# Editing a minibinder against a Citrus NB-ARC domain-containing protein

The target was an NB-ARC domain-containing protein from Citrus, possibly just one domain of it, and the starting design was a 71-residue minibinder. All structures here were computed, and every statement about binding is a prediction drawn from the modeled interface, not a measurement.

Target sequence: MVRSVYQFPPILTDLSLSNTELMEDPMPMMEKLPRPQVLKLKQNSYLGRKLACVGSGGFPELKVLNLKSMYWLDEWTMGAGAMPKLESLIANPCAYLRKLPKELWCVKSLCKLDLHWPQTELRQGLRTFEDMEWRYDIQLYPYGI

Starting design: NEKELLEAKVKKGGKLVLKIRLYKVNPKELRLIIILIDENGKEEEKEIKAPAKELKKLLNWIFELLIKFIQ

The predicted pose of the binder on its target:
Amino acid sequence: MVRSVYQFPPILTDLSLSNTELMEDPMPMMEKLPRPQVLKLKQNSYLGRKLACVGSGGFPELKVLNLKSMYWLDEWTMGAGAMPKLESLIANPCAYLRKLPKELWCVKSLCKLDLHWPQTELRQGLRTFEDMEWRYDIQLYPYGI
Amino acid sequence: NEKELLEAKVKKGGKLVLKIRLYKVNPKELRLIIILIDENGKEEEKEIKAPAKELKKLLNWIFELLIKFIQ
């Protein structure tokens, strides 16, 4: 079974992975690509529990991050200055993701959060952050607790 | 039928100029679809179906050529 990510040409502006069944975190390599504006990690793209953007200034042009059907993902971390142009985060669903990285709230361009079936810890963390609802267009599905 | 592995795009000046899709046909065979879009919006599609080992070697060469064409 092919489990490795192909070497990506640096000119890509949009990248979507599915069914690649990666065992190692793909973010450290992908964050070095200079041009992606849209990144989607879909069902069975990555089978690990942790995603980490560890490089300073990684994903310099990224505007949209979409994490779809990431059923094993429970921890996502960001280095300082990562995703400086991020506008929209979609998690649909990331049912075991416990919290969003603190560094996300320092990204000035971020304005939209679309979270499907967020687990209780994640929802509670959002409610304790001041200014959340006036800074962001937050869509939580389904409504309620 | 086939499992989608990758979709990638290249935009130049906000316009889509290249779309790439990669599918797993079976454990040993991949299907690569490349769509080039010219300045007039005309699309040209090429399809390559090959053993995964051979297509991996070919992908690097195809990407080098496409970079020259798009620039």
């Amino acid at each position: 079974m092919v489990r490795s990510v192909y070497q990506f040409p640096p000119i890509l502006t949009d990248l979507s992975l599915s069914n690649t069944e990666l065992m190692e975190d793909p973010m450290p390599m992908m964050e070095k690509l200079p041009r992606p504006q849209v990144l989607k990690l879909k069902q069975n793209s990555y089978l690990g529990r942790k995603l980490a953007c560890v490089g300073s200034g990684g994903f310099p042009e990224l505007k949209v991050l979409n994490l779809k059907s990431m059923y094993w993902l429970d921890e996502w971390t960001m280095g300082a200055g990562a995703m400086p142009k991020l506008e929209s985060l979609i998690a649909n669903p990331c049912a075991y993701l416990r919290k969003l990285p603190k560094e996300l709230w320092c990204v000035k361009s971020l304005c939209k959060l679309d979270l499907h079936w967020p687990q209780t810890e994640l929802r509670q963390g959002l409610r304790t952050f001041e200014d959340m609802e006036w800074r962001y267009d937050i869509q939580l599905y389904p409504y309620g607790i | 039928n086939e499992k989608e592995l990758l979709e990638a795009k290249v935009k130049k000046g906000g316009k889509l100029v290249l779309k790439i899709r990669l599918y797993k046909v079976n454990p040993k065979e991949l299907r690569l679809i490349i769509i080039l879009i010219d300045e007039n919006g005309k699309e040209e599609e090429k399809e390559i179906k090959a053993p995964a080992k051979e297509l991996k070697k070919l992908l690097n060469w195809i990407f080098e050529l496409l970079i020259k064409f798009i620039q």

The binder's first strand lay alongside the target strand running from Ile11 to Ser18. Binder Leu5, Glu7 and Lys9 paired their backbones with target Ser18, Ser16, and Thr13 and Asp14, respectively, while binder Leu6, Ala8 and Val10 met nonpolar target side chains. From the binder's helix, Phe63 rested on target Pro9 and Ile67 on target Ile11. Each step made one edit to the template, meaning the best design so far, and was judged against it.

Step 1. Changing binder Leu6 to Met left predicted binding unchanged. Leucine at this first-strand position lay against target Phe8, Leu15 and Leu17, and methionine reached the same three. A flexible, nonpolar side chain of similar volume apparently suited the patch about equally well. The template kept Leu6.

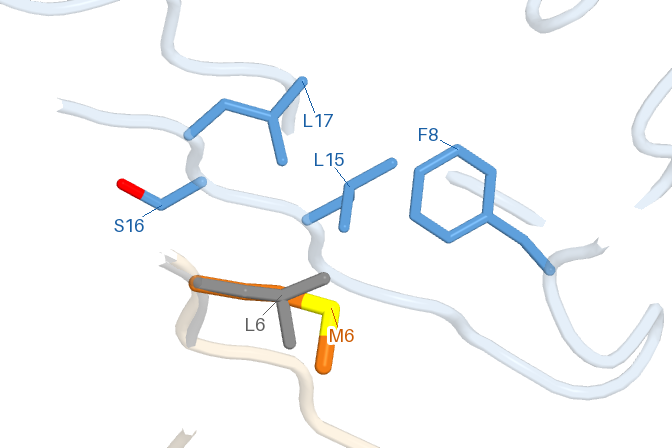
Leu6 to Met beside target Phe8, Leu15 and Leu17, with the old side chain gray, the new one orange and target residues blue. Dashes in these pictures mark polar contacts in a single prediction; a bond that most other predictions lack is treated as absent in the text.

Step 2. Binder Leu5 to Lys was predicted to destabilize the complex. Leucine had paired its backbone with target Ser18 and leaned on Asn19 and Thr20. The variant docked differently, and lysine made no lasting target contact. Lysine can form the same backbone bonds, so the loss of leucine's compact packing is a plausible cause. The edit was dropped.

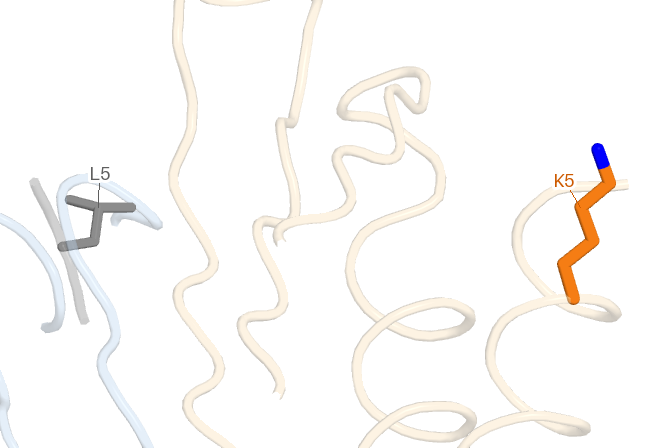
Leu5 to Lys, with the old binder laid onto the new pose and no target residue near enough to draw.

Step 3. With binder Val10 changed to Asp, predicted affinity fell sharply. Valine, on the first strand, had nestled against target Ile11 and Leu12, whereas the variant could not be placed reliably. Aspartate favors strands less than valine does and brings a charge to a greasy surface, either of which could have contributed. Val10 stayed.

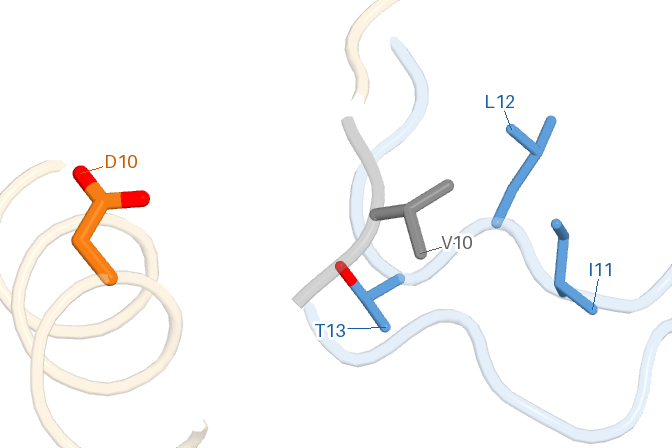
Val10 to Asp, laid onto the earlier pose, near target Ile11, Leu12 and Thr13.

Step 4. Binder Leu59 to Glu was computed to be strongly unfavorable. This helix leucine had no consistent target contact, and glutamate only grazed target Thr20. The binder shifted: its Phe63 gained target Met29 and Leu33 and its Lys12 gained Phe8, but its Leu6 left Phe8, Ala8 left Leu12, and Lys11 lost a hydrogen bond to Thr13. A charge may have been poorly accommodated on this side of the helix. The edit was discarded.

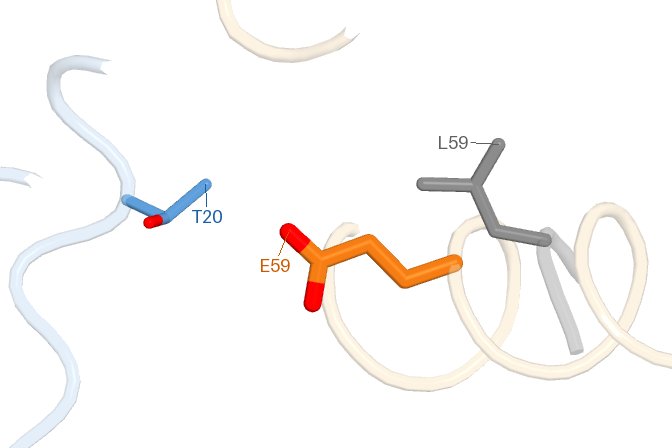
Leu59 to Glu near target Thr20, with the old binder laid onto the new pose.

Step 5. Binder Leu30 to Phe was computed to be neutral. Neither side chain at this third-strand position engaged the target steadily, so the larger ring presumably had little to add. The template remained as it was.

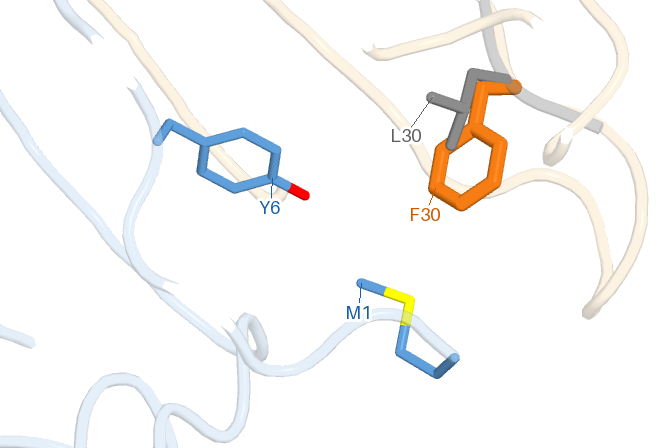
Leu30 to Phe, with target Met1 and Tyr6.

Step 6. After binder Ile67 to Ala, predicted binding was essentially unchanged. The helix isoleucine had touched target Ile11, while alanine just brushed Leu33 in a shifted pose. Binder Lys11 gained backbone pairing with target Leu12, Leu55 reached Thr20, and Lys56 formed a salt bridge with Glu24. Meanwhile binder Leu6 left target Phe8, Ala8 left Leu12, and Lys9 lost its pairing with Thr13. Gains and losses seem to have balanced, and Ile67 was retained.

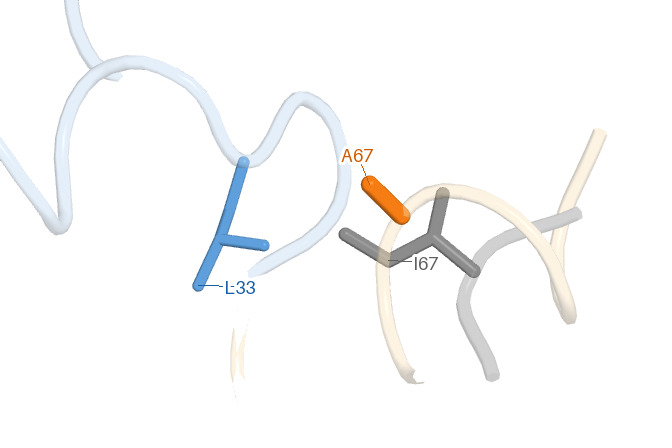
Ile67 to Ala near target Leu33, with the old binder laid onto the new pose.

Step 7. Binder Phe63 to Lys was expected to reduce affinity greatly. The phenylalanine ring had rested on target Pro9, a natural partner for an aromatic face. With lysine, no dependable pose emerged, suggesting that a flexible, charged chain could not replace that nonpolar surface. The edit was set aside.

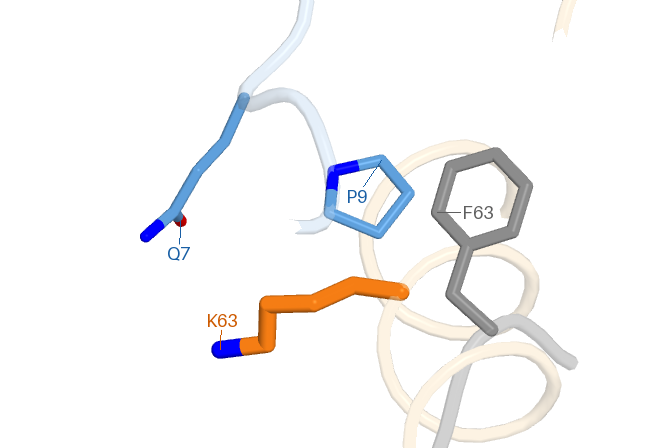
Phe63 to Lys, laid onto the earlier pose, near target Gln7 and Pro9.

Step 8. Binder Leu6 to Phe was predicted to destabilize the complex severely. Leucine had fitted among target Phe8, Leu15 and Leu17, but the variant's placement was uncertain. Since methionine was tolerated, the ring's bulk and rigidity were the likely problem. Leu6 remained.

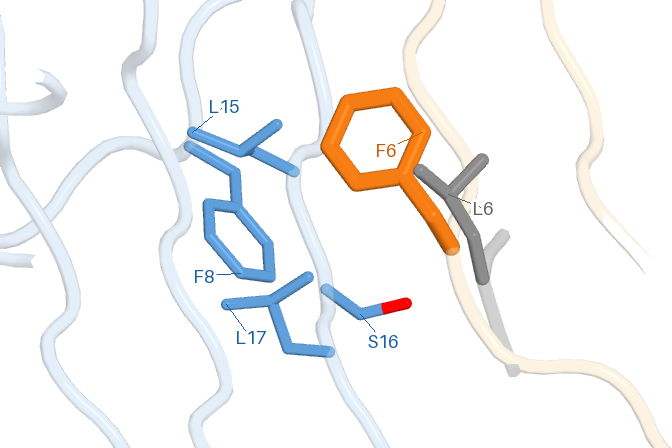
Leu6 to Phe beside target Phe8, Leu15 and Leu17.

Step 9. When binder Val10 was changed to Ile, predicted affinity dropped steeply. Valine's fit against target Ile11 and Leu12 gave way to a complex that could not be modeled with confidence. Isoleucine is equally nonpolar and strand-friendly, and only one carbon larger. Taken with the aspartate result, this hinted at a need for valine's particular size and shape. The template kept it.

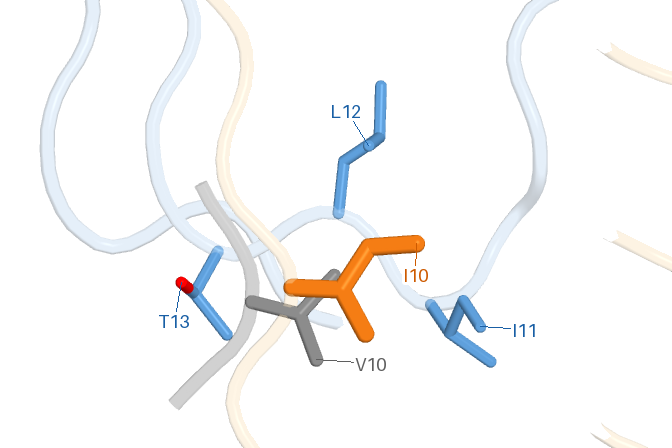
Val10 to Ile beside target Ile11, Leu12 and Thr13.

Step 10. Binder Phe63 to Glu was computed to be unfavorable. Glutamate kept the contact with target Pro9 and added Pro10, while binder Leu66 replaced Ile67 against target Ile11. Prolines offer a carboxylate no charged partner or hydrogen-bond donor, so the added contact was probably a poor trade for the ring. The edit was not kept.

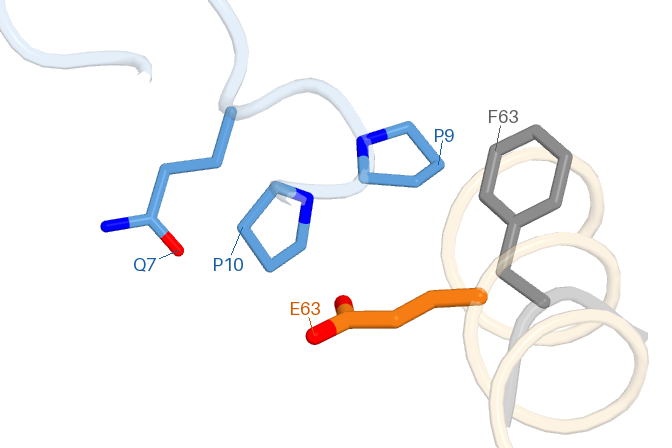
Phe63 to Glu near target Gln7, Pro9 and Pro10.

Step 11. Binder Lys24 to Arg made no appreciable difference to predicted binding. The swap preserved a positive charge on the second strand, where neither residue held a contact with the target. Lys24 stayed in the template.

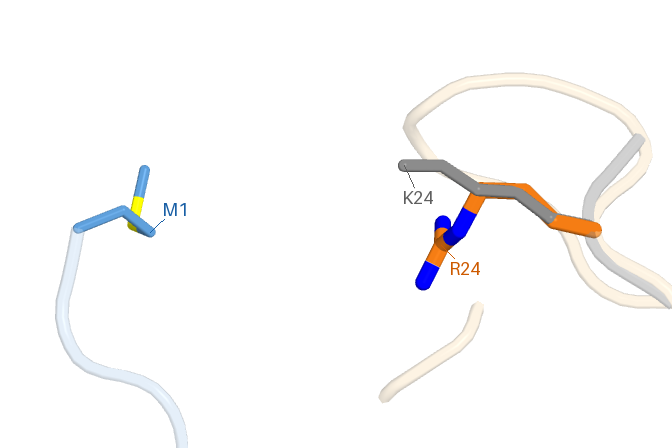
Lys24 to Arg, with target Met1.

Step 12. Predicted binding was greatly reduced by binder Leu6 to Tyr. As with phenylalanine, leucine's contacts with target Phe8, Leu15 and Leu17 gave way to an unreliable pose. The two results together suggested that this patch had room for an aliphatic chain but not a ring. The edit was dropped.

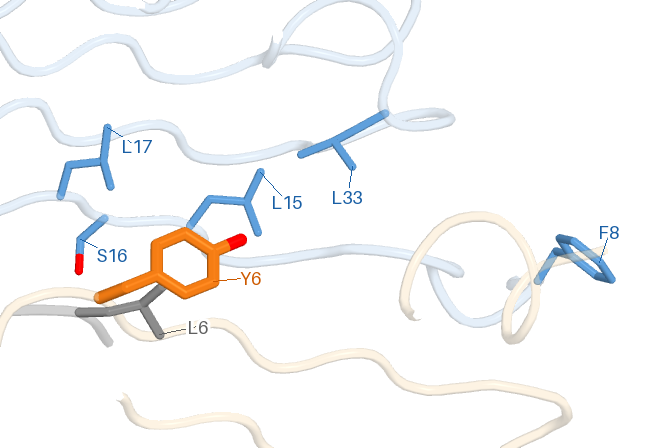
Leu6 to Tyr among target Phe8, Leu15, Leu17 and Leu33.

Step 13. Binder Phe63 to Tyr was expected to reduce affinity. Where phenylalanine had touched target Pro9, tyrosine spread across Gln7, Phe8, Pro9 and Pro10. Binder Leu66 also reached target Pro9, and Ile67 lost target Ile11. The wider footprint does not explain the result, although a polar hydroxyl may have been unwelcome here, as the charged groups seemed to be. Phe63 was retained.

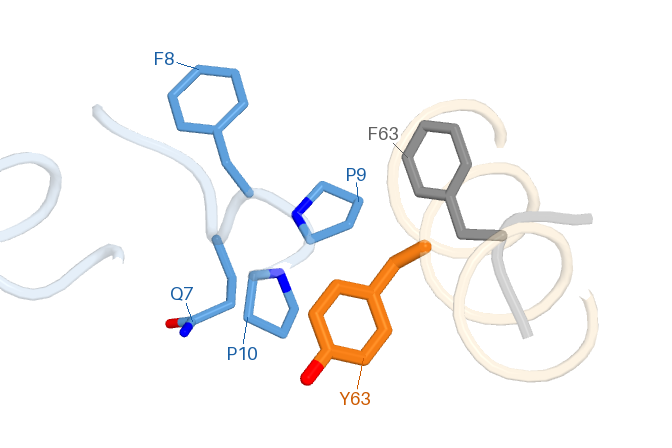
Phe63 to Tyr beside target Gln7, Phe8, Pro9 and Pro10.

Step 14. Predicted affinity fell with binder Phe63 changed to Val. The valine met target Met29 and Leu33 instead of Pro9. It was nonpolar like its new neighbors, but smaller than phenylalanine and less suited to a helix. Across the variants, this position appeared to need a side chain that was both large and wholly nonpolar. The template did not change.

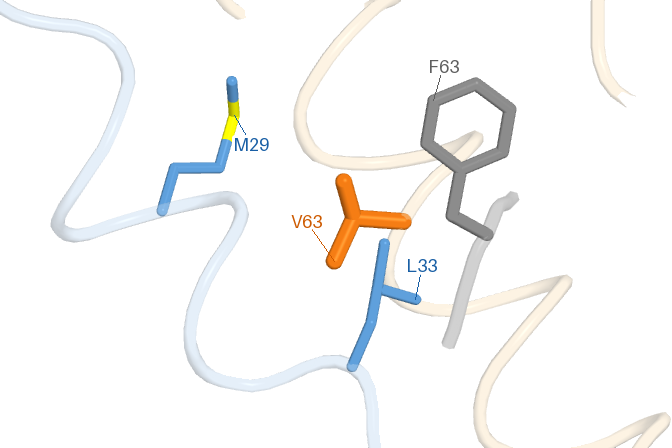
Phe63 to Val near target Met29 and Leu33, with the old binder laid onto the new pose.

Step 15. Binder Leu59 to Ile was predicted to stabilize the complex. Leucine had held no target contact, but isoleucine settled against target Thr20 as the pose shifted. Binder Leu55 joined it there, Phe63 reached target Met29, and Lys11 paired its backbone with target Leu12. In exchange, binder Glu4 lost a hydrogen bond to target Asn19, Leu6 left Phe8, and Ala8 left Leu12. Similar shifts in steps 4 and 6 had brought no predicted gain, so isoleucine's own nonpolar, branched shape probably mattered. This variant became the template.

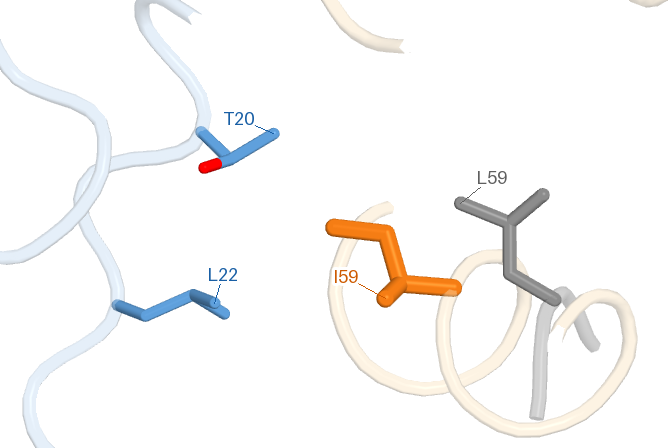
Leu59 to Ile near target Thr20 and Leu22, with the old binder laid onto the new pose.

Step 16. Binder Phe69 to Ile reduced predicted binding. The helix phenylalanine had only skimmed target Ile11, and isoleucine made no persistent contact. Binder Glu4 regained its bond to target Asn19, but Leu66 lost target Leu33 and Ile67 lost target Lys32. The ring may have helped indirectly, by holding this end of the helix in position. The template kept Phe69.

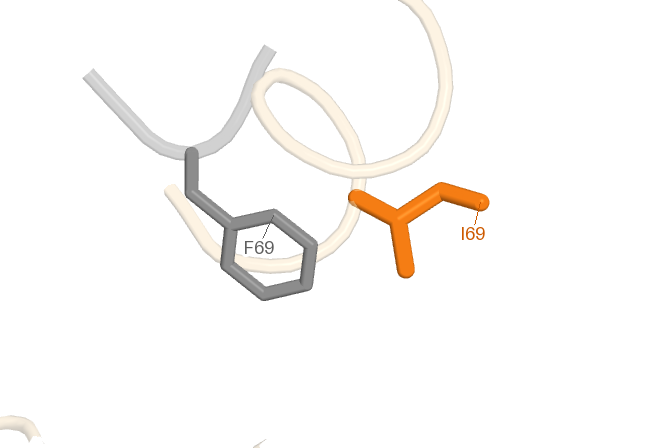
Phe69 to Ile, with the old binder laid onto the new pose and no target residue near enough to draw.

Step 17. Binder Lys11 to Arg was expected to enhance affinity. Lysine, on the first strand, had paired its backbone with target Leu12. Arginine kept that pairing and added a salt bridge to target Asp14. Its long reach and flat guanidinium group, which can donate hydrogen bonds to both carboxylate oxygens, likely accounted for the gain. The edit joined Ile59 in the template.

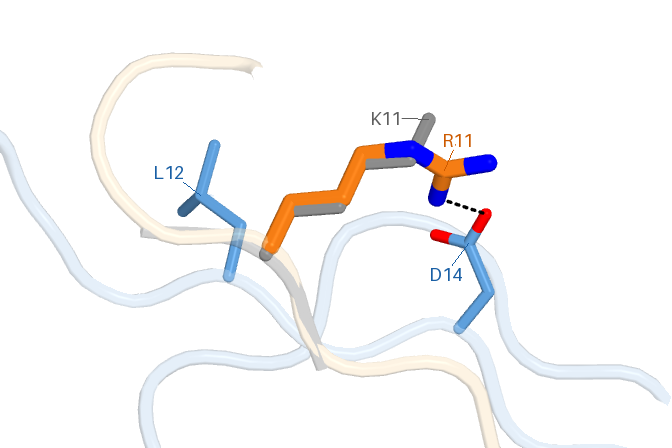
Lys11 to Arg beside target Leu12 and Asp14.

Step 18. With binder Ile70 changed to Ala, predicted binding was improved. Both residues, near the end of the helix, lay against target Ile11 and Pro34, so the contacts do not explain the difference. Alanine may have eased crowding or steadied the helix, which it favors more than isoleucine does. The edit was carried forward.

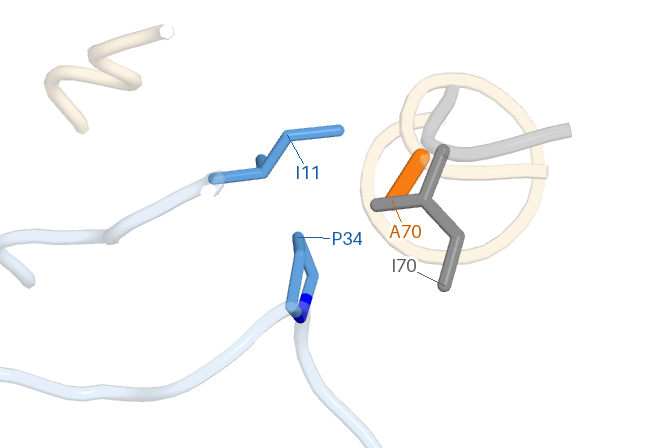
Ile70 to Ala beside target Ile11 and Pro34.

The best design overall combined Leu59 to Ile, Lys11 to Arg and Ile70 to Ala. Its predicted binding was far better than that of the starting design, and its interface was modeled with confidence.

Final design: NEKELLEAKVRKGGKLVLKIRLYKVNPKELRLIIILIDENGKEEEKEIKAPAKELKKLINWIFELLIKFAQ

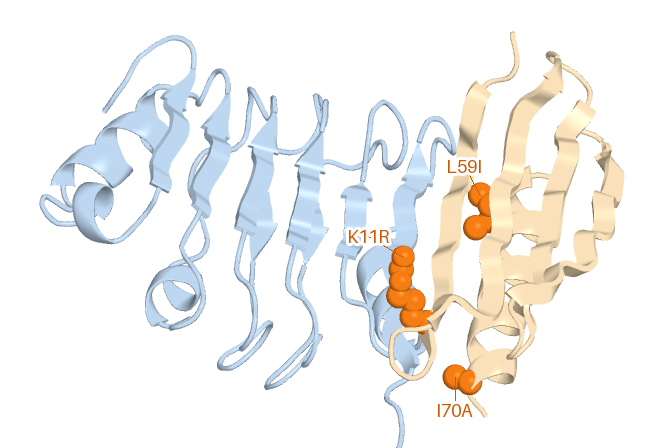
The whole final complex, with the target pale blue, the binder pale orange and the side chains that differ from the start as orange spheres.

For this target, the predictions favored a binder that paired one strand with the target's own and laid a nonpolar helix face beside it. In the final model, binder Leu5, Glu7, Lys9, Arg11 and Gly13 paired their backbones with target Ser18, Ser16, Asp14, Leu12 and Pro10, respectively. Along that strand, the favored side chains were leucine at 5, leucine or methionine at 6 against target Leu15 and Leu17, and arginine at 11 for target Asp14. Valine was preferred at 10, though it was tested only in the starting pose.

On the helix, the predictions favored isoleucine at 59, next to Leu55 on target Thr20; phenylalanine at 63 against target Leu15, Met29 and Leu33; and a small alanine at 70 against target Ile11 and Pro34. Binder Leu66 and Ile67 added packing around target Leu33, apparently supported by Phe69. The edits to avoid, by the same predictions, were the charges tried at 5, 10, 59 and 63, aromatic rings at 6, extra bulk at 10, a hydroxyl or a smaller side chain at 63, and isoleucine in place of the ring at 69.